# Side-chain swaps in a helical minibinder for a lactococcin 972 family bacteriocin

This site on a bacteriocin from Bacilli (Lactococcin_972 family) poses a mixed chemical problem. Its strands expose tyrosine, tryptophan and other greasy side chains, while nearby loops present hydroxyls and charges. A binder has to cover the first group and still offer partners to the polar groups it takes away from water.

Target sequence: MKSKFKVVAVSLLVIGTLLSQNTKADATMLTNYYSGNFDIAWERYATGDNGKATMTYGYNTRLVDEDYVWAKHSTKHHYASLYNGKGWHTGKGVRAGKLSRVDVRHRGTLVKYCNNF

Starting binder, 93 residues: SELDRLLIALFQRLDPNLERKKARADRRFRRKLRRAERRYGRSGSARGQAKFAREAERLGERLMRTFQRLNKQNHRIFEREARQLRRAYAAAQ

The predicted pose of the binder on its target:
Amino acid sequence: MKSKFKVVAVSLLVIGTLLSQNTKADATMLTNYYSGNFDIAWERYATGDNGKATMTYGYNTRLVDEDYVWAKHSTKHHYASLYNGKGWHTGKGVRAGKLSRVDVRHRGTLVKYCNNF
Amino acid sequence: SELDRLLIALFQRLDPNLERKKARADRRFRRKLRRAERRYGRSGSARGQAKFAREAERLGERLMRTFQRLNKQNHRIFEREARQLRRAYAAAQ
Repeated sequence: MKSKFKVVAVSLLVIGTLLSQNTKADATMLTNYYSGNFDIAWERYATGDNGKATMTYGYNTRLVDEDYVWAKHSTKHHYASLYNGKGWHTGKGVRAGKLSRVDVRHRGTLVKYCNNF
Repeated sequence: SELDRLLIALFQRLDPNLERKKARADRRFRRKLRRAERRYGRSGSARGQAKFAREAERLGERLMRTFQRLNKQNHRIFEREARQLRRAYAAAQ
């Protein structure tokens, strides 16, 4: 029972995710994930919305262990958001060209980074 | 790490609904922005441009508050389903 239920539940979630991916809606967010151990500081960069949306995101150990995302959009209001083991974290909404950022204490093994526009 | 992949899949299942709601709000915002442009930009004056800029900023700030409200609703759904997923995963270990 437990093993069969677990396998069925997992399969339905994956299938549901694939079926709900829809390219018809206009993009209003740029999203990336990191999963693993957070031993060493790192930083990555992502773009979306034909280069107009950017985010720099990563893991920092300088003062305290932090997860971060720094979001910009060249033509739209936008804001950064981040999910980690401490829950959801939201940056300020800002106008085009301005930086919106989240810098929060690290927790867990999975982080989601987002520029919302 | 297997649990993390399942949680990523959960995010990806819920995100399209959130994107659709944001897209609707964005379309309403753009209609209002076009109306503001016609109202204040017709004369080409510095005063009109300043009024348009203020209105555009106000509209954009409202859109961001709407997005944050939609995100919060989506976060609640994710947390509920993530708890169920974590429990099921733990029970199968």

All structures and binding outcomes here were predicted in silico, with a model scoring the interface, and none was measured.

The starting binder laid two helices across the site. Helix 1 ran from the target's Leu110 and Tyr33 toward its Thr28 and Met29, and helix 2 covered the target's His77, Tyr79 and Trp88. Each variant was compared with the template, meaning the best design up to that point.

## Y89K+A91G+A92V

The predicted effect was strongly negative. These positions near the end of helix 2 had no steady target contact before or after. Even so, the pose shifted, and binder Asp4, Glu19 and Gln68 lost contacts. Glycine and valine are poorer helix formers than alanine, which may have mattered, but the contacts did not reveal the cause.

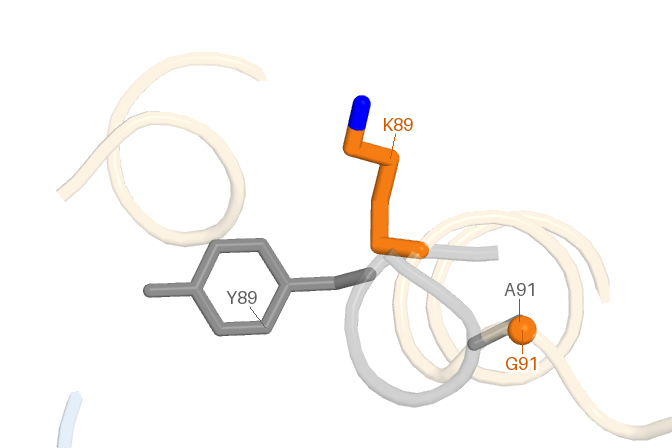
A91G and Y89K, with the old binder laid onto the new pose, old side chains gray and new ones orange; target residues, blue in close-ups, are too distant to be drawn. In every panel, a dashed line is a polar contact in that particular model; the text follows the consensus of the predictions, so the two can differ.

## F11M+K22F+R30Q

This variant underperformed badly in silico. In helix 1, Phe11 had nestled among the target's Tyr33, Tyr83, Trp88 and Lys112, whereas Met11 met the target's Tyr79 in a shifted pose. Phe22 gave up lysine's contact with target Thr28 and its hydrogen bond to target Asn116, which a phenyl ring cannot supply. Gln30 removed a positive charge near the target's Lys76, but any benefit was hidden.

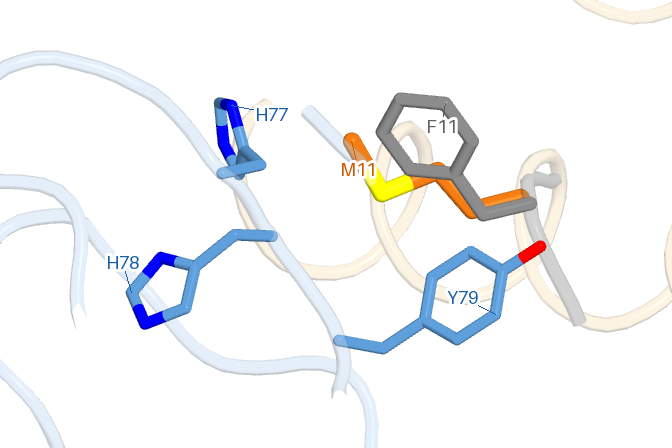
F11M, with the old binder laid onto the new pose, beside target His77, His78 and Tyr79.

## E19D+A23Q+H75E

Predicted binding was improved. The swapped residues largely kept their roles: Asp19 hydrogen-bonded to target Thr28 and touched Met29, Gln23 grazed the same target loop, and Glu75 rested on target Trp88 as histidine had.

The gains appeared elsewhere. Binder Asp15 hydrogen-bonded to target Tyr33, binder Lys22 reached target Met29, and binder Asp26 formed a salt bridge with target Lys76. Helix 1 may have settled more closely, though no single swap could be credited. This variant became the template.

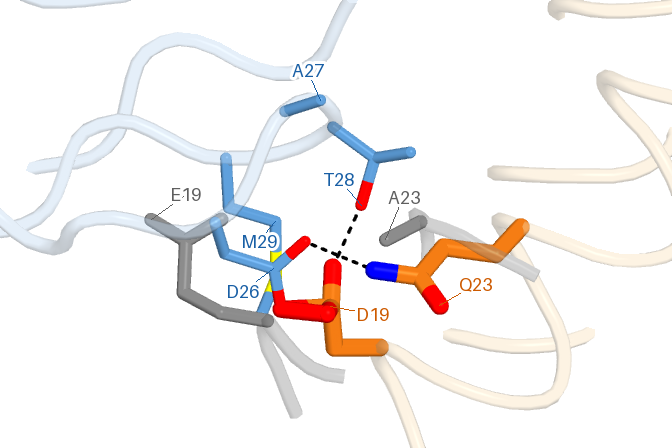
E19D and A23Q beside the target's Asp26, Ala27, Thr28 and Met29.

## K22H+Q23F+R86M

Here predicted binding was reduced. His22 still touched target Thr28 but lost Met29 and the hydrogen bond to Asn116, plausibly because it lacks lysine's reach. Phe23 only brushed the target's Asp26. In helix 2, Met86 could not replace arginine's hydrogen bond to target Tyr83. Binder Asp15 and Asp19 also lost hydrogen bonds.

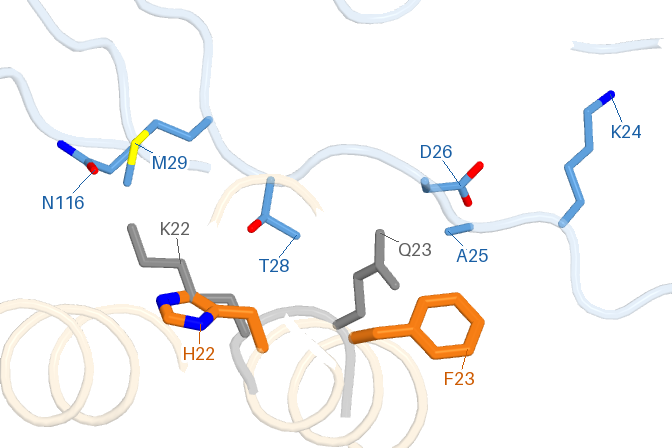
K22H and Q23F near target Asp26, Thr28, Met29 and Asn116.

## E2D+E57L+N71Y

The predicted effect was severely negative, and the model could not place the binder reliably. Glu2 had made no steady contact, so suspicion fell on helix 2. There Glu57 had hydrogen-bonded to target His77 and paired with target Arg95, neither of which leucine can do. Asn71 had hydrogen-bonded to target Tyr79 and Asn116, in a space possibly too tight for tyrosine.

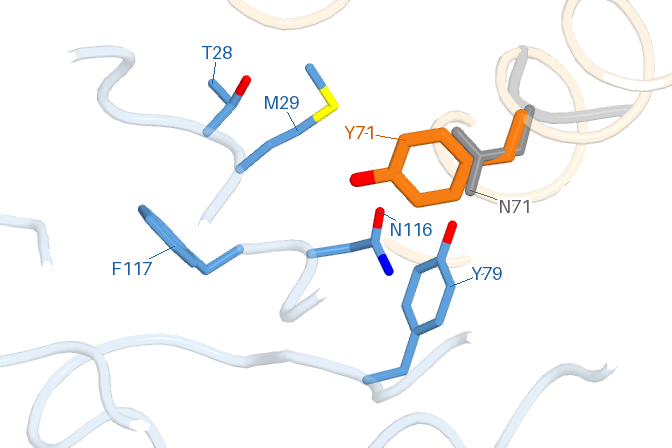
N71Y laid onto the template's pose, near target Tyr79, Asn116 and Phe117.

## R5E+L18I+D26M

These helix 1 swaps underperformed by a wide margin in silico. Position 5 stayed clear of the target, while the branched Ile18 only skimmed target Met29, which leucine had lain against. Uncharged Met26 forfeited the salt bridge to target Lys76. The pose shifted, and binder Asp19 and Lys22 also left Met29, suggesting that this stretch had loosened as a unit.

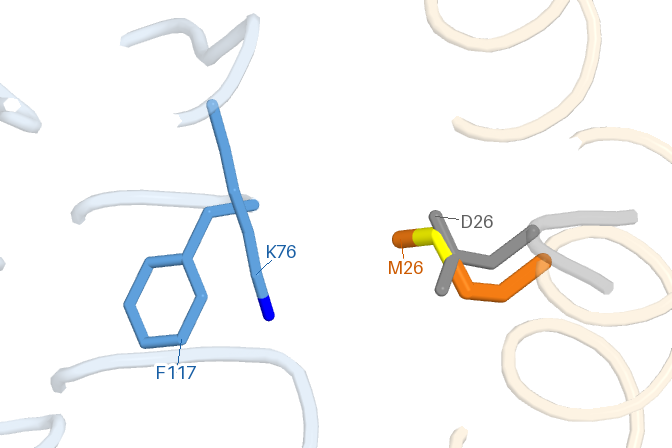
D26M near the target's Lys76 and Phe117.

## E2M+D4Q+F11Q

Predicted binding was sharply reduced, with no trustworthy pose. Position 2 had been out of contact, but Asp4 had hydrogen-bonded to target Ser35 and Thr109 at the start of helix 1. Gln11 would have put a polar amide among the aromatic rings that surrounded Phe11, probably a poor exchange. Either swap could have been responsible.

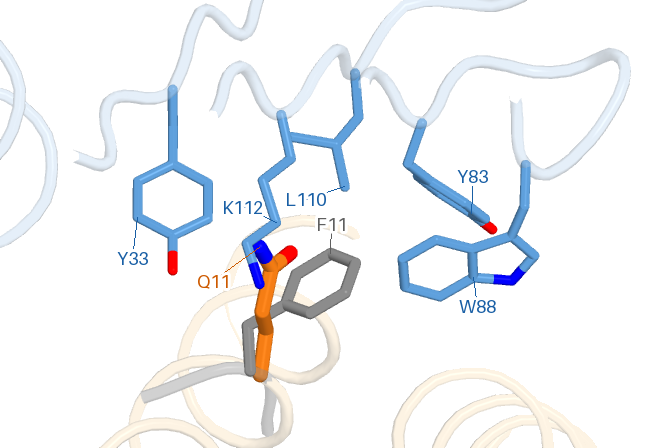
F11Q laid onto the template's pose, among target Tyr33, Tyr83, Trp88, Leu110 and Lys112.

## K22R+E75A+Q93K

Predicted binding was essentially unchanged. Arg22 preserved lysine's contacts and added hydrogen bonds to target Thr28, as suits a long side chain with several donors. Ala75 still touched target Trp88, and the terminal residue 93 stayed free. Losses elsewhere, including the salt bridge from binder Glu57 to target Arg95, may have offset any gain. The template was kept.

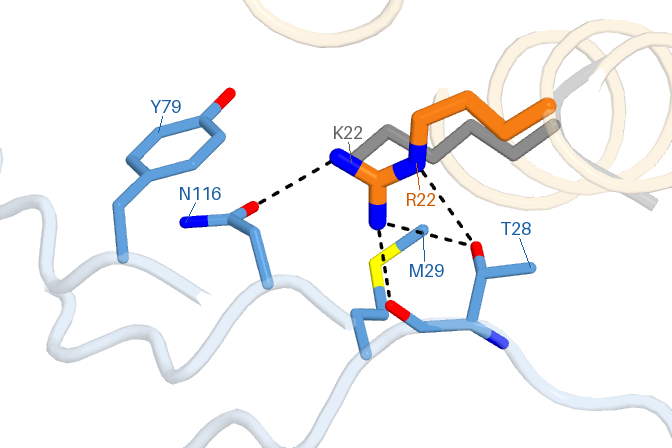
K22R with target Thr28, Met29, Tyr79 and Asn116.

## L6G+E57D+A92I

The predicted effect was neutral. Positions 6 and 92 had no steady partner before or after. Asp57 retained the hydrogen bond to target His77 and the salt bridge to target Arg95, and also lay against that arginine. The shorter acid apparently served as well, but the swaps were not carried forward.

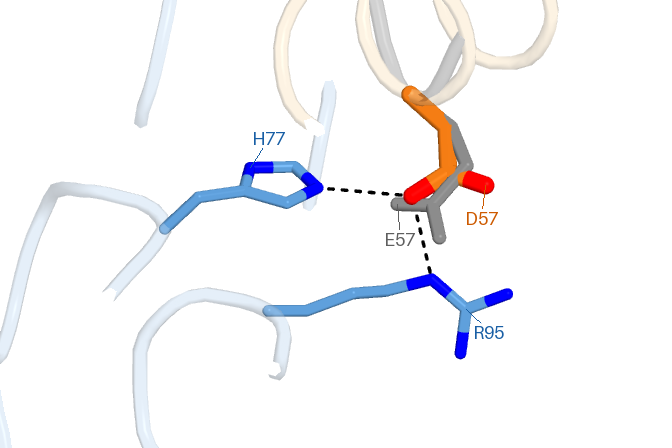
E57D, with the old binder laid onto the new pose, beside target His77 and Arg95.

## A56G+F67L+Q93L

In silico, this variant underperformed heavily. Phe67 in helix 2 had spanned the target's Thr28, Tyr79 and Phe117, but Leu67 reached only Phe117. Losing the broad ring was the likeliest cause, since Gly56 gave up just a faint contact with target His77 and position 93 had none. Glycine could also have weakened the helix.

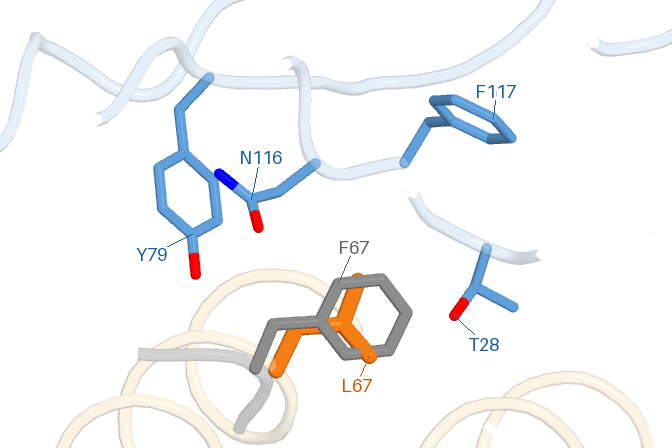
F67L among target Thr28, Tyr79, Asn116 and Phe117.

## Q23K+D26M+Q68E

The predicted effect was strongly negative, and the binder adopted a different pose in which none of the new residues held a steady contact. Gln23 had been marginal, but binder Asp26 had paired with target Lys76. Gln68 had touched target Tyr79 and Thr90 and made a backbone hydrogen bond with Tyr79. A charged glutamate may be costly to bury there, although D26M had already appeared in another large loss.

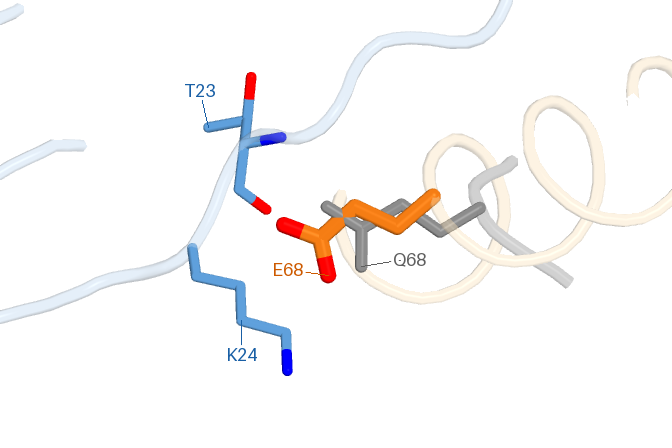
Q68E, with the old binder laid onto the new pose, near target Thr23 and Lys24.

## D4E+I8F+A9G

Predicted binding was greatly reduced. Glu4 kept target Thr109 but lost Ser35 and Leu110, while Phe8 kept target Tyr33 but also lost Leu110. With binder Leu7 letting go too, the start of helix 1 had come away from that leucine. The larger side chains may have fitted poorly, and Gly9, which made no steady contact, may have frayed the helix.

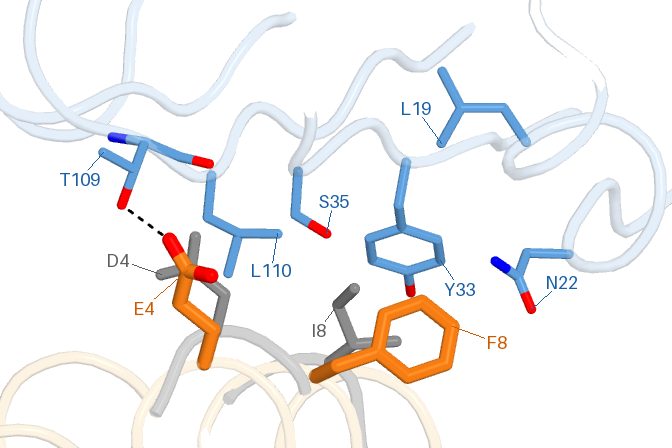
D4E and I8F near target Tyr33, Ser35, Thr109 and Leu110.

## F11M+E57D+N71D

This variant outperformed the template in silico. Met11 occupied phenylalanine's place among target Tyr33, Tyr83, Trp88 and Lys112, so a flexible nonpolar chain could fill it, and the earlier loss with F11M probably depended on the accompanying swaps. Asp57 again engaged target His77 and Arg95. Asp71 kept the hydrogen bond to target Tyr79 but lost the one to Asn116.

E57D had been part of a neutral variant, hinting that the gain came from the other swaps, but the contacts did not explain it. All three entered the new template.

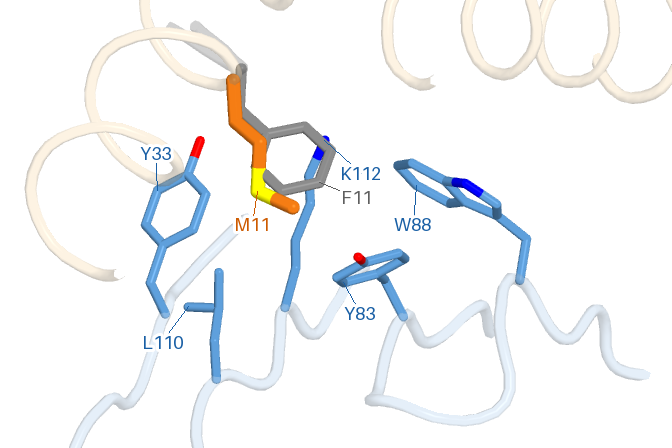
F11M among target Tyr33, Tyr83, Trp88, Leu110 and Lys112.

## I8L+K22R+A56L

The variant performed on a par with the template in silico. Leu8 held target Tyr33 but lost Leu110, and Leu56 only grazed target His77, as alanine had. Arg22 traded its contact with target Met29 for hydrogen bonds to Tyr79 and the Thr28 backbone, while keeping Asn116. Again, extra hydrogen bonds brought no net predicted gain, and the template stayed.

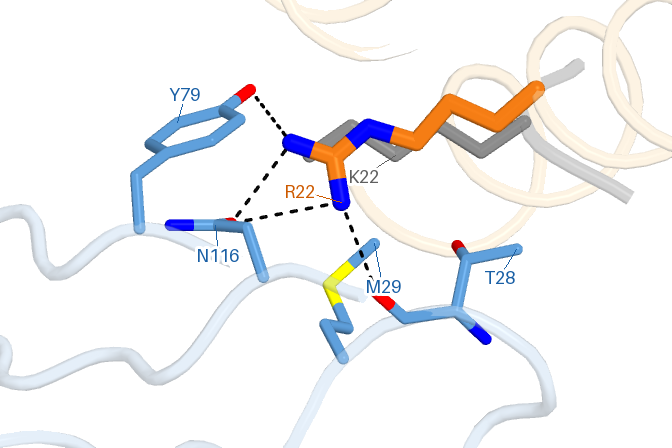
K22R beside target Thr28, Met29, Tyr79 and Asn116.

## D19E+K22H+Q23A

Predicted binding was much reduced. Glu19 lost target Met29 and the hydrogen bond to the Thr28 backbone, and its charge came close to the target's Asp26, a likely repulsion. Ala23 gave up glutamine's contact with that aspartate. His22 touched target Thr28 and Asn116 but once more lacked the hydrogen bond to Asn116 and the contact with Met29.

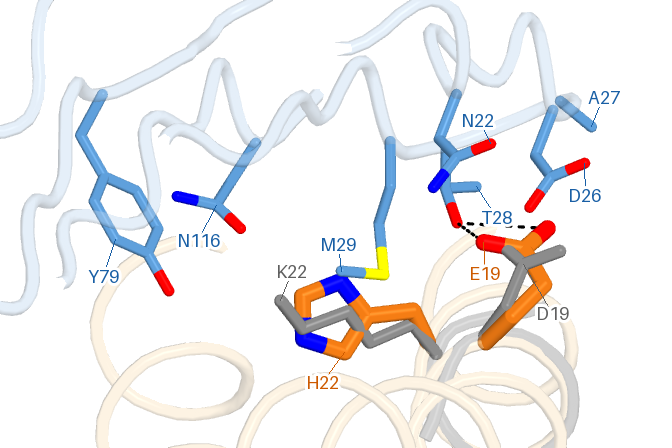
D19E and K22H near target Asp26, Thr28, Met29 and Asn116.

## K22F+Q68S+E79W

The variant fell far behind in silico, and no dependable complex emerged. Phe22 again removed the donor to target Asn116. Ser68 was probably too short to cover target Tyr79 and Thr90, and Trp79 replaced a helix 2 glutamate that had hydrogen-bonded to target Trp88. Because every swap disturbed an existing contact, their effects could not be separated.

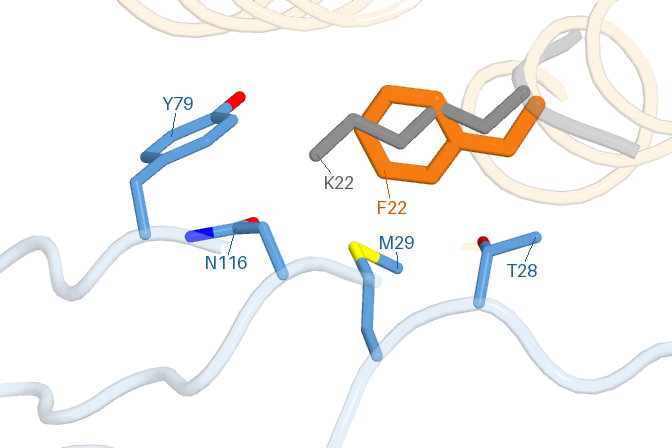
K22F laid onto the template's pose, near target Thr28, Met29, Tyr79 and Asn116.

## M11W+E61K+F67Y

Predicted binding held roughly steady. Trp11 kept methionine's partners and also reached target Leu110, though binder Gln12 and Asp15 lost their contacts with target Tyr33. Tyr67 preserved the ring contacts and added a hydrogen bond to the backbone of target Phe117. Position 61 only brushed target His77 with either charge. The larger aromatics seemed to be tolerated, but they were not adopted.

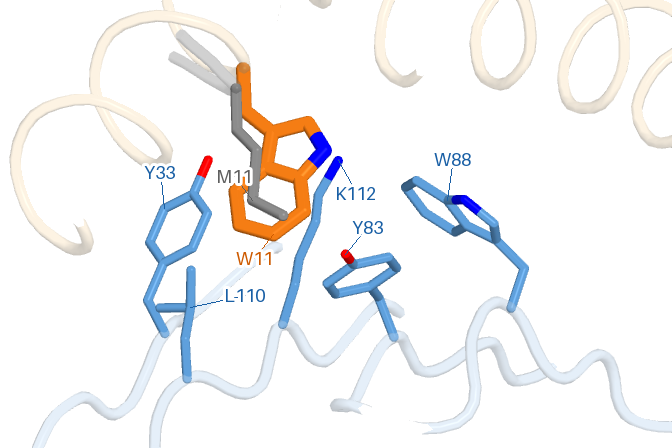
M11W among target Tyr33, Tyr83, Trp88, Leu110 and Lys112.

## D19E+Q23A+E75H

The predicted effect was negligible, and the template was retained. Glu19 touched target Met29 but lost its hydrogen bonds to Thr28, Ala23 grazed that threonine, and His75 rested on target Trp88.

This variant undid the first accepted swaps, so they appeared dispensable once Met11, Asp57 and Asp71 were present. It also shared D19E+Q23A with the poor D19E+K22H+Q23A variant, pointing to His22 as the likely problem there, unless His75 compensated here.

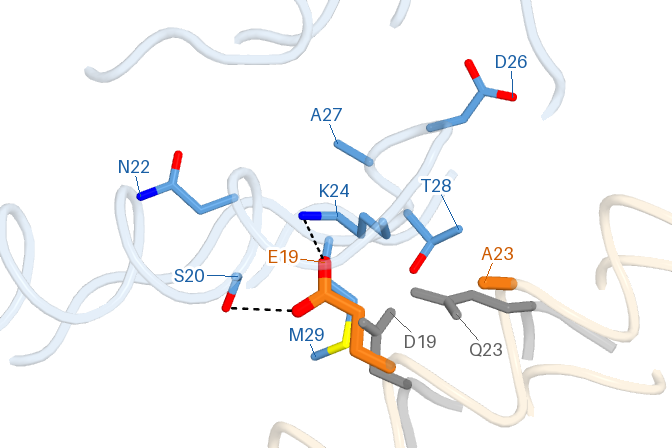
D19E and Q23A near target Asp26, Ala27, Thr28 and Met29.

## The final design and what the target asks of a binder

The best design overall carried F11M+E19D+A23Q+E57D+N71D+H75E. It outperformed the starting binder in silico and had a confidently modelled interface.

Final sequence: SELDRLLIALMQRLDPNLDRKKQRADRRFRRKLRRAERRYGRSGSARGQAKFAREADRLGERLMRTFQRLDKQNERIFEREARQLRRAYAAAQ

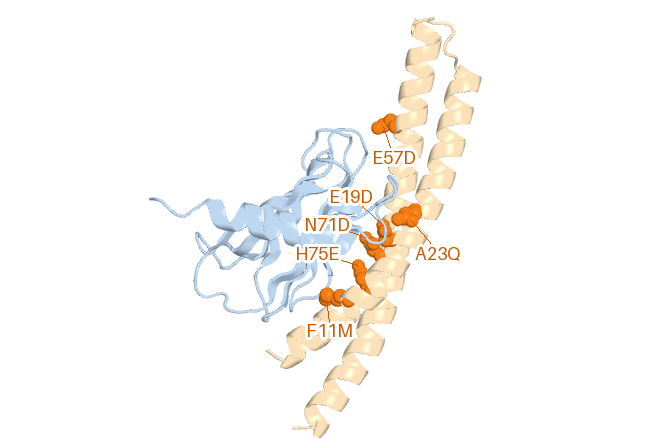
The final complex, with the target pale blue, the binder pale orange and side chains that differ from the start as orange spheres.

With swaps always made in groups, the preferences at individual positions remained inferences. On helix 1, the predictions favored a sizeable hydrophobic residue at 11 (Met, Phe or Trp) among the target's Tyr33, Tyr83 and Trp88. They also favored a long, positive hydrogen-bond donor at 22 (Lys or Arg) reaching target Thr28 and Asn116. Supporting these were binder Asp4 at target Ser35 and Thr109, aliphatic residues at 7, 8 and 18, and binder Asp15 and Asp26 opposite target Lys112 and Lys76.

On helix 2, they favored an acid at 57 for target His77 and Arg95, an aromatic ring at 67, glutamine at 68, and a small hydrogen-bonding residue at 71 (Asp or Asn) beside target Tyr79. Binder Met64, Phe78 and Glu79 also contributed contacts but were never tested informatively. Positions 19, 23 and 75 were more forgiving.

The predictions argued against His or Phe at 22, Gln at 11, Leu at 67, a bulky ring at 71, and nonpolar replacements for the acids at 26 and 57. They also suggested caution with residues away from the interface, since swaps there alone were enough to shift the modelled pose.